# Nanobody variants against a Pseudoalteromonas DUF3718 protein

The target is a DUF3718 domain-containing protein from Pseudoalteromonas, and the binder is a nanobody. Both chains are numbered sequentially, without an antibody numbering scheme.

Target sequence: MKYLAVPLLLISLGTQSQESEAEVLDKYVEIQQHSFLAAHLDDKCKFLSSSDRLLLDQAIKALGDEITLHPLNKVKSLGNPFLSATMKERAELYHCDEGVETYVQSKIDIAKIILKHYQ

Starting nanobody: QVQLVESGGGMVQPGGSLRLSCAASGFSFRGSIMSWVRRAPGKGPEWVSYIVFDDLIILYADSVKGRFTISRDNAKNTLYLQMNSLKPEDTALYYCARQRRFIEPNAYWGQGTQVTVSS

The two are predicted to dock like this:
Amino acid sequence: MKYLAVPLLLISLGTQSQESEAEVLDKYVEIQQHSFLAAHLDDKCKFLSSSDRLLLDQAIKALGDEITLHPLNKVKSLGNPFLSATMKERAELYHCDEGVETYVQSKIDIAKIILKHYQ
Amino acid sequence: QVQLVESGGGMVQPGGSLRLSCAASGFSFRGSIMSWVRRAPGKGPEWVSYIVFDDLIILYADSVKGRFTISRDNAKNTLYLQMNSLKPEDTALYYCARQRRFIEPNAYWGQGTQVTVSS
Repeated sequence: MKYLAVPLLLISLGTQSQESEAEVLDKYVEIQQHSFLAAHLDDKCKFLSSSDRLLLDQAIKALGDEITLHPLNKVKSLGNPFLSATMKERAELYHCDEGVETYVQSKIDIAKIILKHYQ
Repeated sequence: QVQLVESGGGMVQPGGSLRLSCAASGFSFRGSIMSWVRRAPGKGPEWVSYIVFDDLIILYADSVKGRFTISRDNAKNTLYLQMNSLKPEDTALYYCARQRRFIEPNAYWGQGTQVTVSS
């Protein structure tokens, strides 16, 4: 009984359950936005080591795959291509200074947490 | 074999507090979406809280916001629910639940721990 698979559908069938799933998806997208912004800032400013950049790119891929496959992803027009392009435009508004470097570096710790989840 | 063992329930007066624990084994705790779900007498299951990507994303049902706090201890593979300002409508059997991904609807449930809030 303790280890029998029980579909999560018991909590996903009601309006409350669908709203919570949509809210979680919004949070996934928010993380993805920050990761894309950090990657574009790194393209511009070269803040990250090759190994740290690889971690960031891997996290972007893993989270993006789940966002794309989510049943509630009604906003496919806000998928990885549009989201990345929007964040590239935003990255062009910043100068390559220490504050931007701190922001970019902070996303590597987040990338590691994301990758732990998917591995 | 996946195991989830909830504990910490009991009887408490309105306005009181309880802390629920969920001991987890047999799966990657950090690689899991963890949640609390409750079932009141004569009612269907109600989602209470989510925690994912360690603690980067935490969500609560509106009925418990500001009163309940979800947390996890990855070193002990234990999920917690701190419940403050308890109300009679919080009376329910509380389960912790585990799933790997949103796109995998199967979840594992514990046996539950009973919370009773009455004068």

The site is mostly helical. Target residues Q16 to I31 present a hydrophobic surface around V24 and Y28, bordered by E21, E23 and K27. Alongside lie L63 to P71, the C-terminal helix from I110 to Y118, and a leucine-rich N-terminal stretch.

All structures and outcomes here come from computational prediction, with no assay behind them. Each mutant is compared with the parent sequence, meaning the best design up to that point.

## CDR3 and CDR2 on the helical face

F102N, in the nanobody's CDR3, is predicted to destabilize the complex severely. F102 lies against target V24, Y28 and H70 while its backbone hydrogen-bonds to E66. Asparagine could still offer that backbone bond, so the likely loss is nonpolar surface, although the mutant cannot be placed reliably on the target.

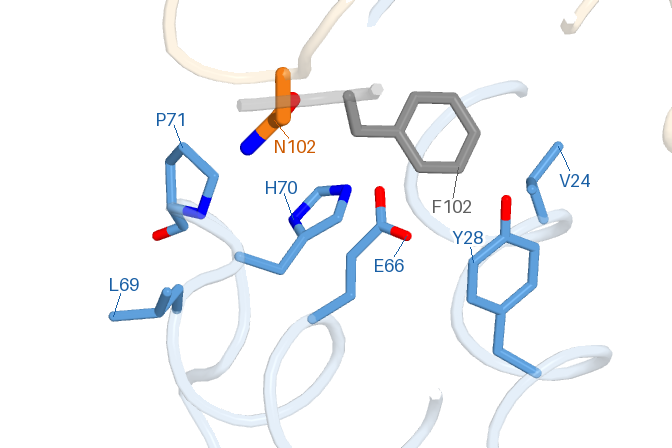
F102N laid onto the parent's pose near target V24, Y28, E66 and H70, with the old side chain gray, the new one orange and target residues blue. Dashes in these pictures mark polar contacts in a single prediction; a bond that most other predictions lack is treated as absent in the text.

With L56F in CDR2, predicted binding is reduced. The leucine rests on target I113, and a rigid ring may fit less easily against that helix. The mutant's binding mode is too uncertain to confirm this.

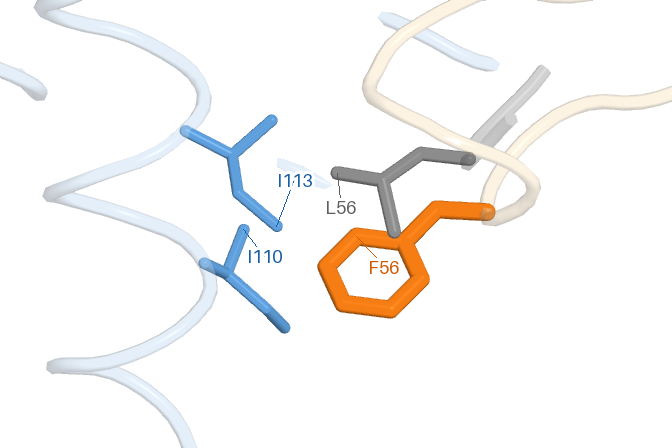
L56F beside target I110 and I113.

For R100G+R101N, predicted affinity falls steeply. In the parent sequence, the backbone of R100 hydrogen-bonds to target H117, and R101 lies against target E66 and Y118. No dependable pose emerges. The pair removes two positive charges and may loosen the loop, but this mutant cannot apportion the damage.

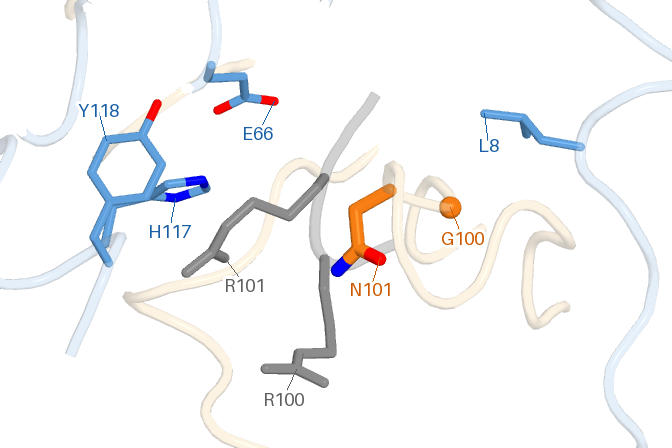
R100G+R101N laid onto the parent's pose, with target L8, E66, H117 and Y118.

V52I leaves predicted binding essentially unchanged. The isoleucine keeps valine's contact with target Y28 and reaches V24, and binder I103 picks up target P71. However, binder W47 loses its packing against Q16, and F102 its contact with Y28. The gains and losses may cancel, and valine stays.

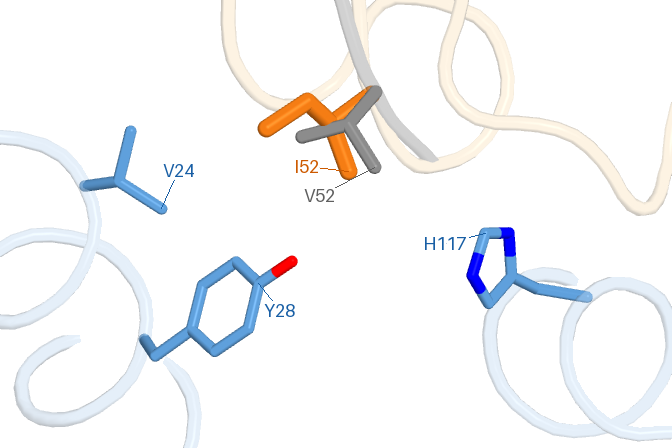
V52I with target V24, Y28 and H117.

R101V is expected to hurt badly, even with R100 intact. Arginine offers a long chain to target Y118 and a positive charge near E66. Short, branched valine has neither, which may be why the mutant finds no convincing placement.

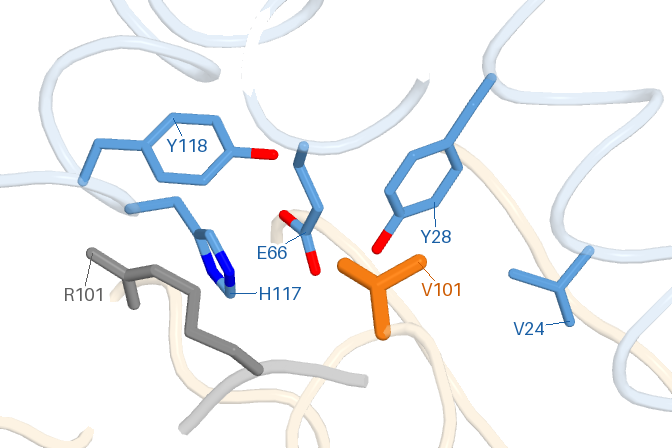
R101V laid onto the parent's pose, with target Y28, E66, H117 and Y118.

## The rim and the adjoining loop contacts

A107P has no appreciable effect on predicted affinity. Binder A107 only grazes target residues A5 to L8. Proline sits more closely against V6 and P7, but neighbouring binder Y108 loses target A5. This looks like an even trade, and the parent sequence is retained.

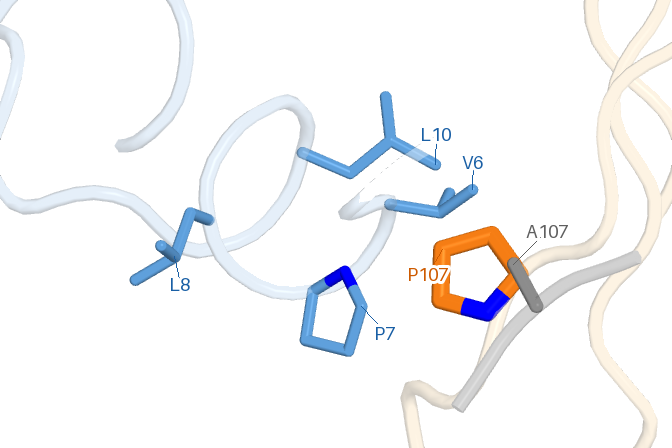
A107P beside target V6, P7, L8 and L10.

G31N, in CDR1, is predicted to destabilize the complex. The glycine makes only glancing contact with target K116 and H117, and the mutant's contacts are uncertain. There may be little room for a side chain, or the loop may need glycine's backbone freedom.

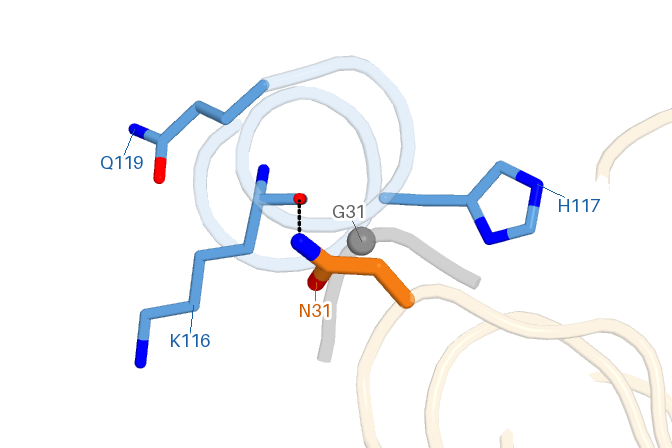
G31N near target K116, H117 and Q119.

R101Q reduces predicted binding, though less drastically than valine does. Glutamine keeps some of the reach that lets arginine meet target E66 and Y118, but lacks its charge. That suggests both properties matter, although there is no trustworthy pose to check.

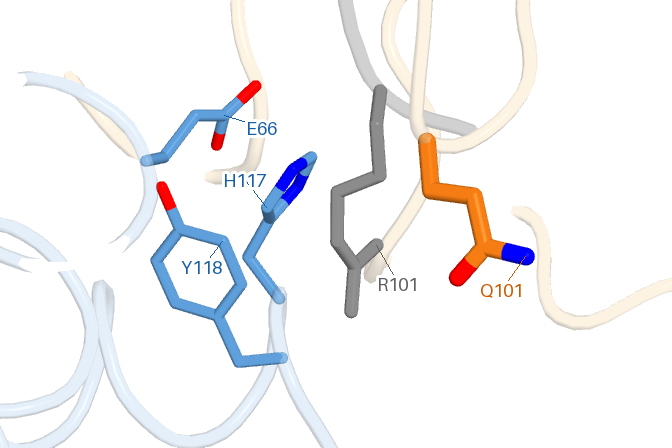
R101Q laid onto the parent's pose, with target E66, H117 and Y118.

Predicted affinity falls with G31Y+Y50F. One edit puts a large ring near target K116 and H117, and the other removes the hydroxyl from a tyrosine that touches target V24. The new contacts are unresolved. G31N makes position 31 a plausible culprit, but the two edits are not separated here.

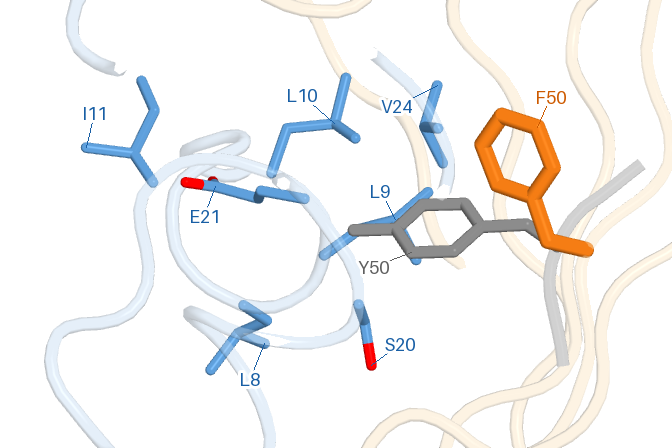
The Y50F edit of G31Y+Y50F, with target S20, E21, V24 and L8 to I11.

Y50H is predicted to be neutral. Histidine preserves the contact with target V24 and adds a hydrogen bond to S20. Elsewhere, binder F102 gains target L25 and the I103 backbone bonds to E66, while R101 loses its E66 contact. The rearrangement brings no clear benefit, so tyrosine remains.

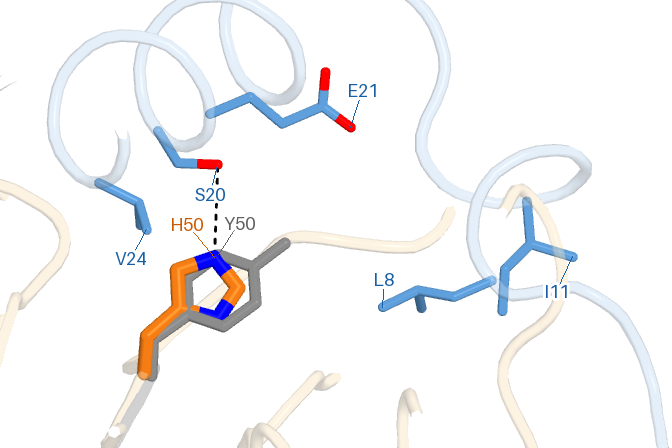
Y50H near target S20, E21 and V24.

## The hydrophobic centre and the target's C-terminal helix

F102L is predicted to stabilize the complex. Leucine retains the contacts with target V24 and H70 and the backbone hydrogen bond to E66, while exchanging Y28 for L25. A branched aliphatic side chain seems to fit between these helices better than a flat ring. F102L enters the parent sequence.

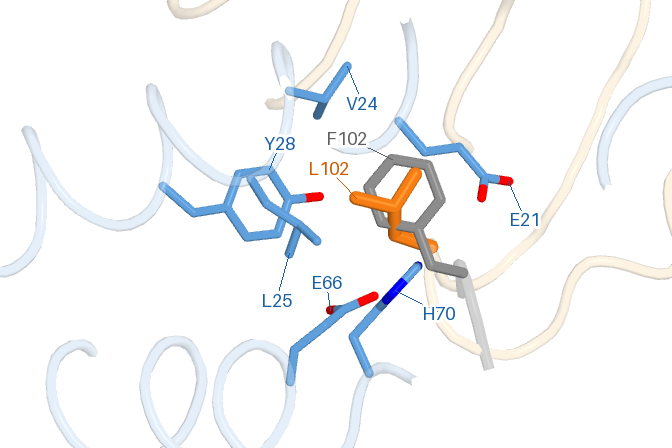
F102L among target V24, L25, Y28, E66 and H70.

With L102E, predicted affinity drops sharply. The mutant has no reliable pose, but in leucine's place a carboxylate would sit against target V24 and L25, close to acidic E21 and E66. Both desolvation and repulsion would probably work against it.

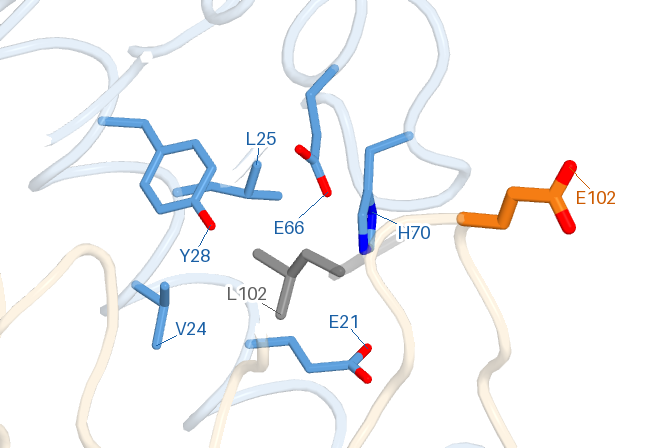
L102E laid onto the parent's pose, with target E21, V24, L25 and E66.

F53M+L102Y greatly reduces predicted binding. Binder F53 bridges target Y28, L63, I114, H117 and Y118, a space that methionine may fill poorly. Tyrosine, meanwhile, brings bulk and a hydroxyl to leucine's site by V24 and L25. The complex is not modelled with confidence, and either edit or both could be responsible.

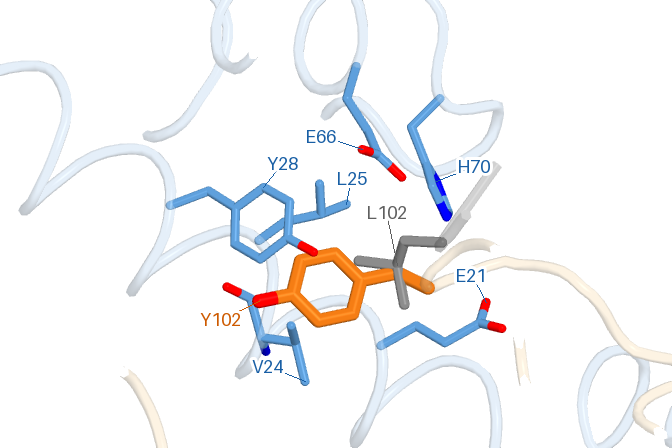
The L102Y edit of F53M+L102Y laid onto the parent's pose, with target V24, L25, E66 and H70.

I33N, in CDR1, is expected to hurt considerably. The isoleucine only brushes target Y28 and H117, and the mutant's placement is uncertain, so contacts do not explain so large an effect. I33 may provide hydrophobic support for the neighbouring binding loops.

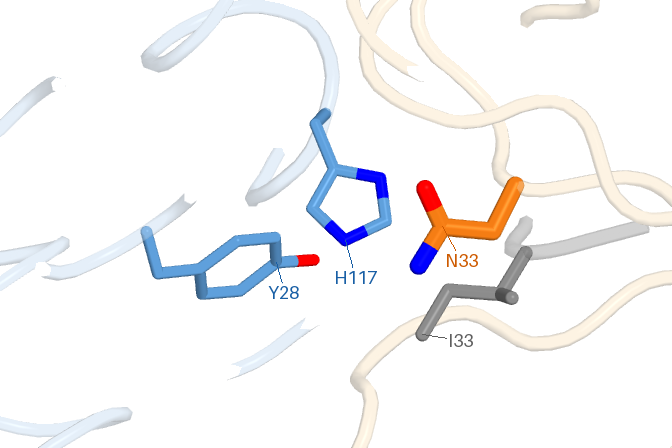
I33N with target Y28 and H117.

R100T is predicted to destabilize the complex strongly. Arginine's contact is a backbone hydrogen bond to target H117, which threonine could in principle make, yet no credible pose results. Perhaps the arginine side chain helps shape CDR3, or its charge complements the acidic residues of the site.

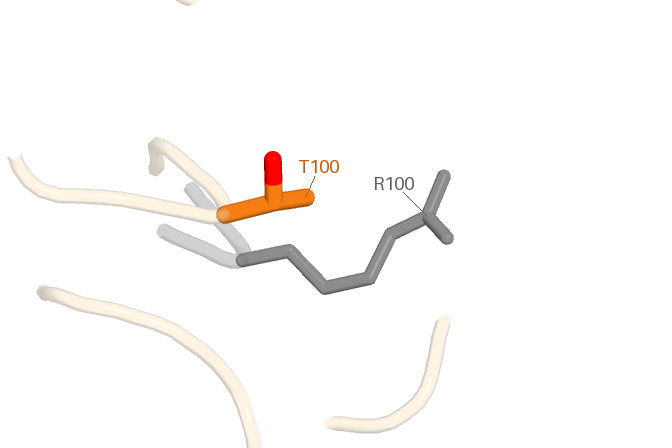
R100T, with no target residue close enough to be drawn.

## The flanks of CDR3 and the edges of the site

Predicted binding improves with Q99K+N106E. Binder Q99 scarcely reaches target E21, whereas lysine forms a salt bridge with it. N106 has no consistent partner, while glutamate lies against target L10. The salt bridge is an attractive explanation, but neither edit is tested alone. Both are carried forward.

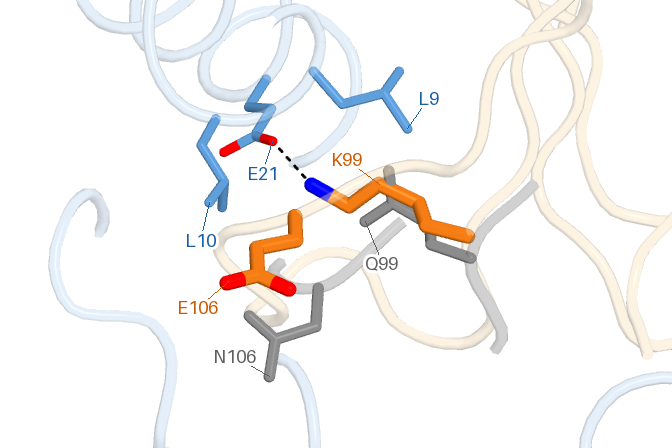
Q99K+N106E with target L9, L10 and E21.

S32I causes a large fall in predicted affinity. Serine and isoleucine both just skim target H117, and the mutant even gains contacts with that histidine through binder I33 and the G31 backbone. The contacts do not account for the loss. A bulky, nonpolar side chain may strain CDR1 itself.

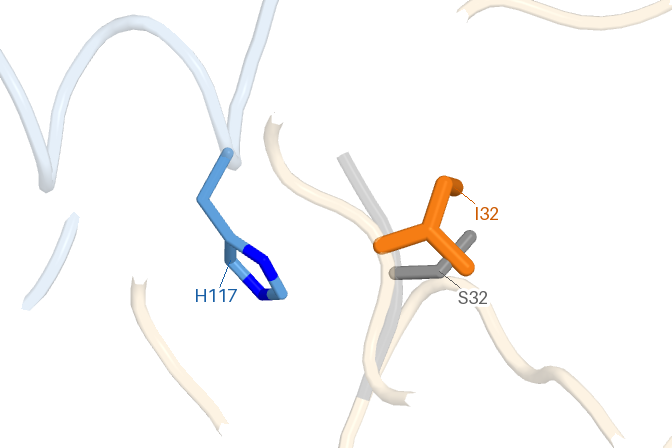
S32I beside target H117.

A107P, now made in a parent sequence carrying Q99K+F102L+N106E, is expected to help. Neither alanine nor proline holds a persistent target contact in this background, so the benefit is presumably indirect. Proline may restrict the edited CDR3 to a suitable shape. The edit is kept, and its earlier neutral result shows how an outcome can depend on the surrounding sequence.

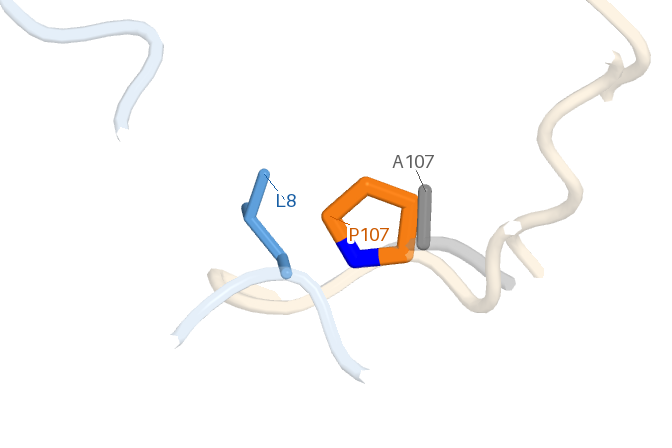
A107P near target L8.

Y50K leaves predicted binding about where it is. Lysine keeps the contact with target S20, gives up V24 and forms a salt bridge with E21, while the binder's R100 backbone gains a hydrogen bond to H117. Since binder K99 already pairs with E21, a second lysine may only offset the lost packing. The edit is not adopted.

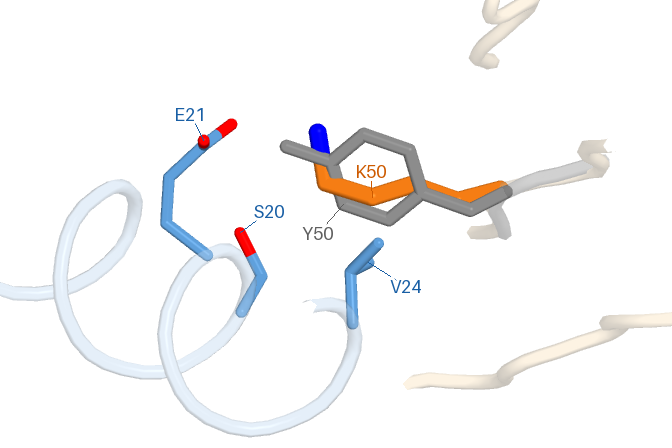
Y50K with target S20, E21 and V24.

## The whole interface

The best design of the series carries Q99K+F102L+N106E+A107P. Its predicted binding is far better than that of the starting nanobody, and its interface is modelled with confidence.

Final nanobody: QVQLVESGGGMVQPGGSLRLSCAASGFSFRGSIMSWVRRAPGKGPEWVSYIVFDDLIILYADSVKGRFTISRDNAKNTLYLQMNSLKPEDTALYYCARKRRLIEPEPYWGQGTQVTVSS

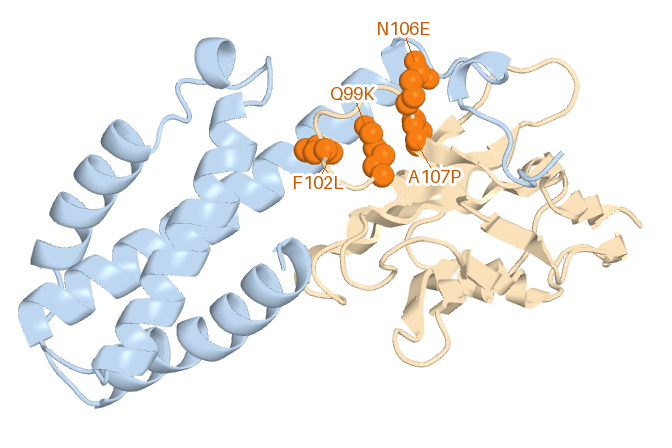
The final complex, with the target pale blue, the binder pale orange and the side chains of Q99K+F102L+N106E+A107P as orange spheres.

The predictions favor a binder with a closely fitted hydrophobic centre. At binder position 102, leucine suits target V24, L25 and H70 better than phenylalanine, and asparagine or glutamate should be avoided. CDR2 supplies much of the remaining surface, with F53 bridging the helices, V52, I57 and L59 lying along the helix that bears target Y28, and leucine preferred to phenylalanine at 56. Framework residues P45, W47 and W109 meet the target's N-terminal region, though their importance is untested.

Around that centre, the predictions favor long, positive side chains near target acids: R101 by E66, and K99 by E21, the latter assessed only together with E106. Proline at 107 is expected to help once the other CDR3 edits are present. Position 50 tolerates tyrosine, histidine or lysine, and 52 accepts valine or isoleucine. Binder G31, S32, I33 and R100 are best left alone, since every mutant that alters them has lower predicted affinity despite their sparse contact with the target.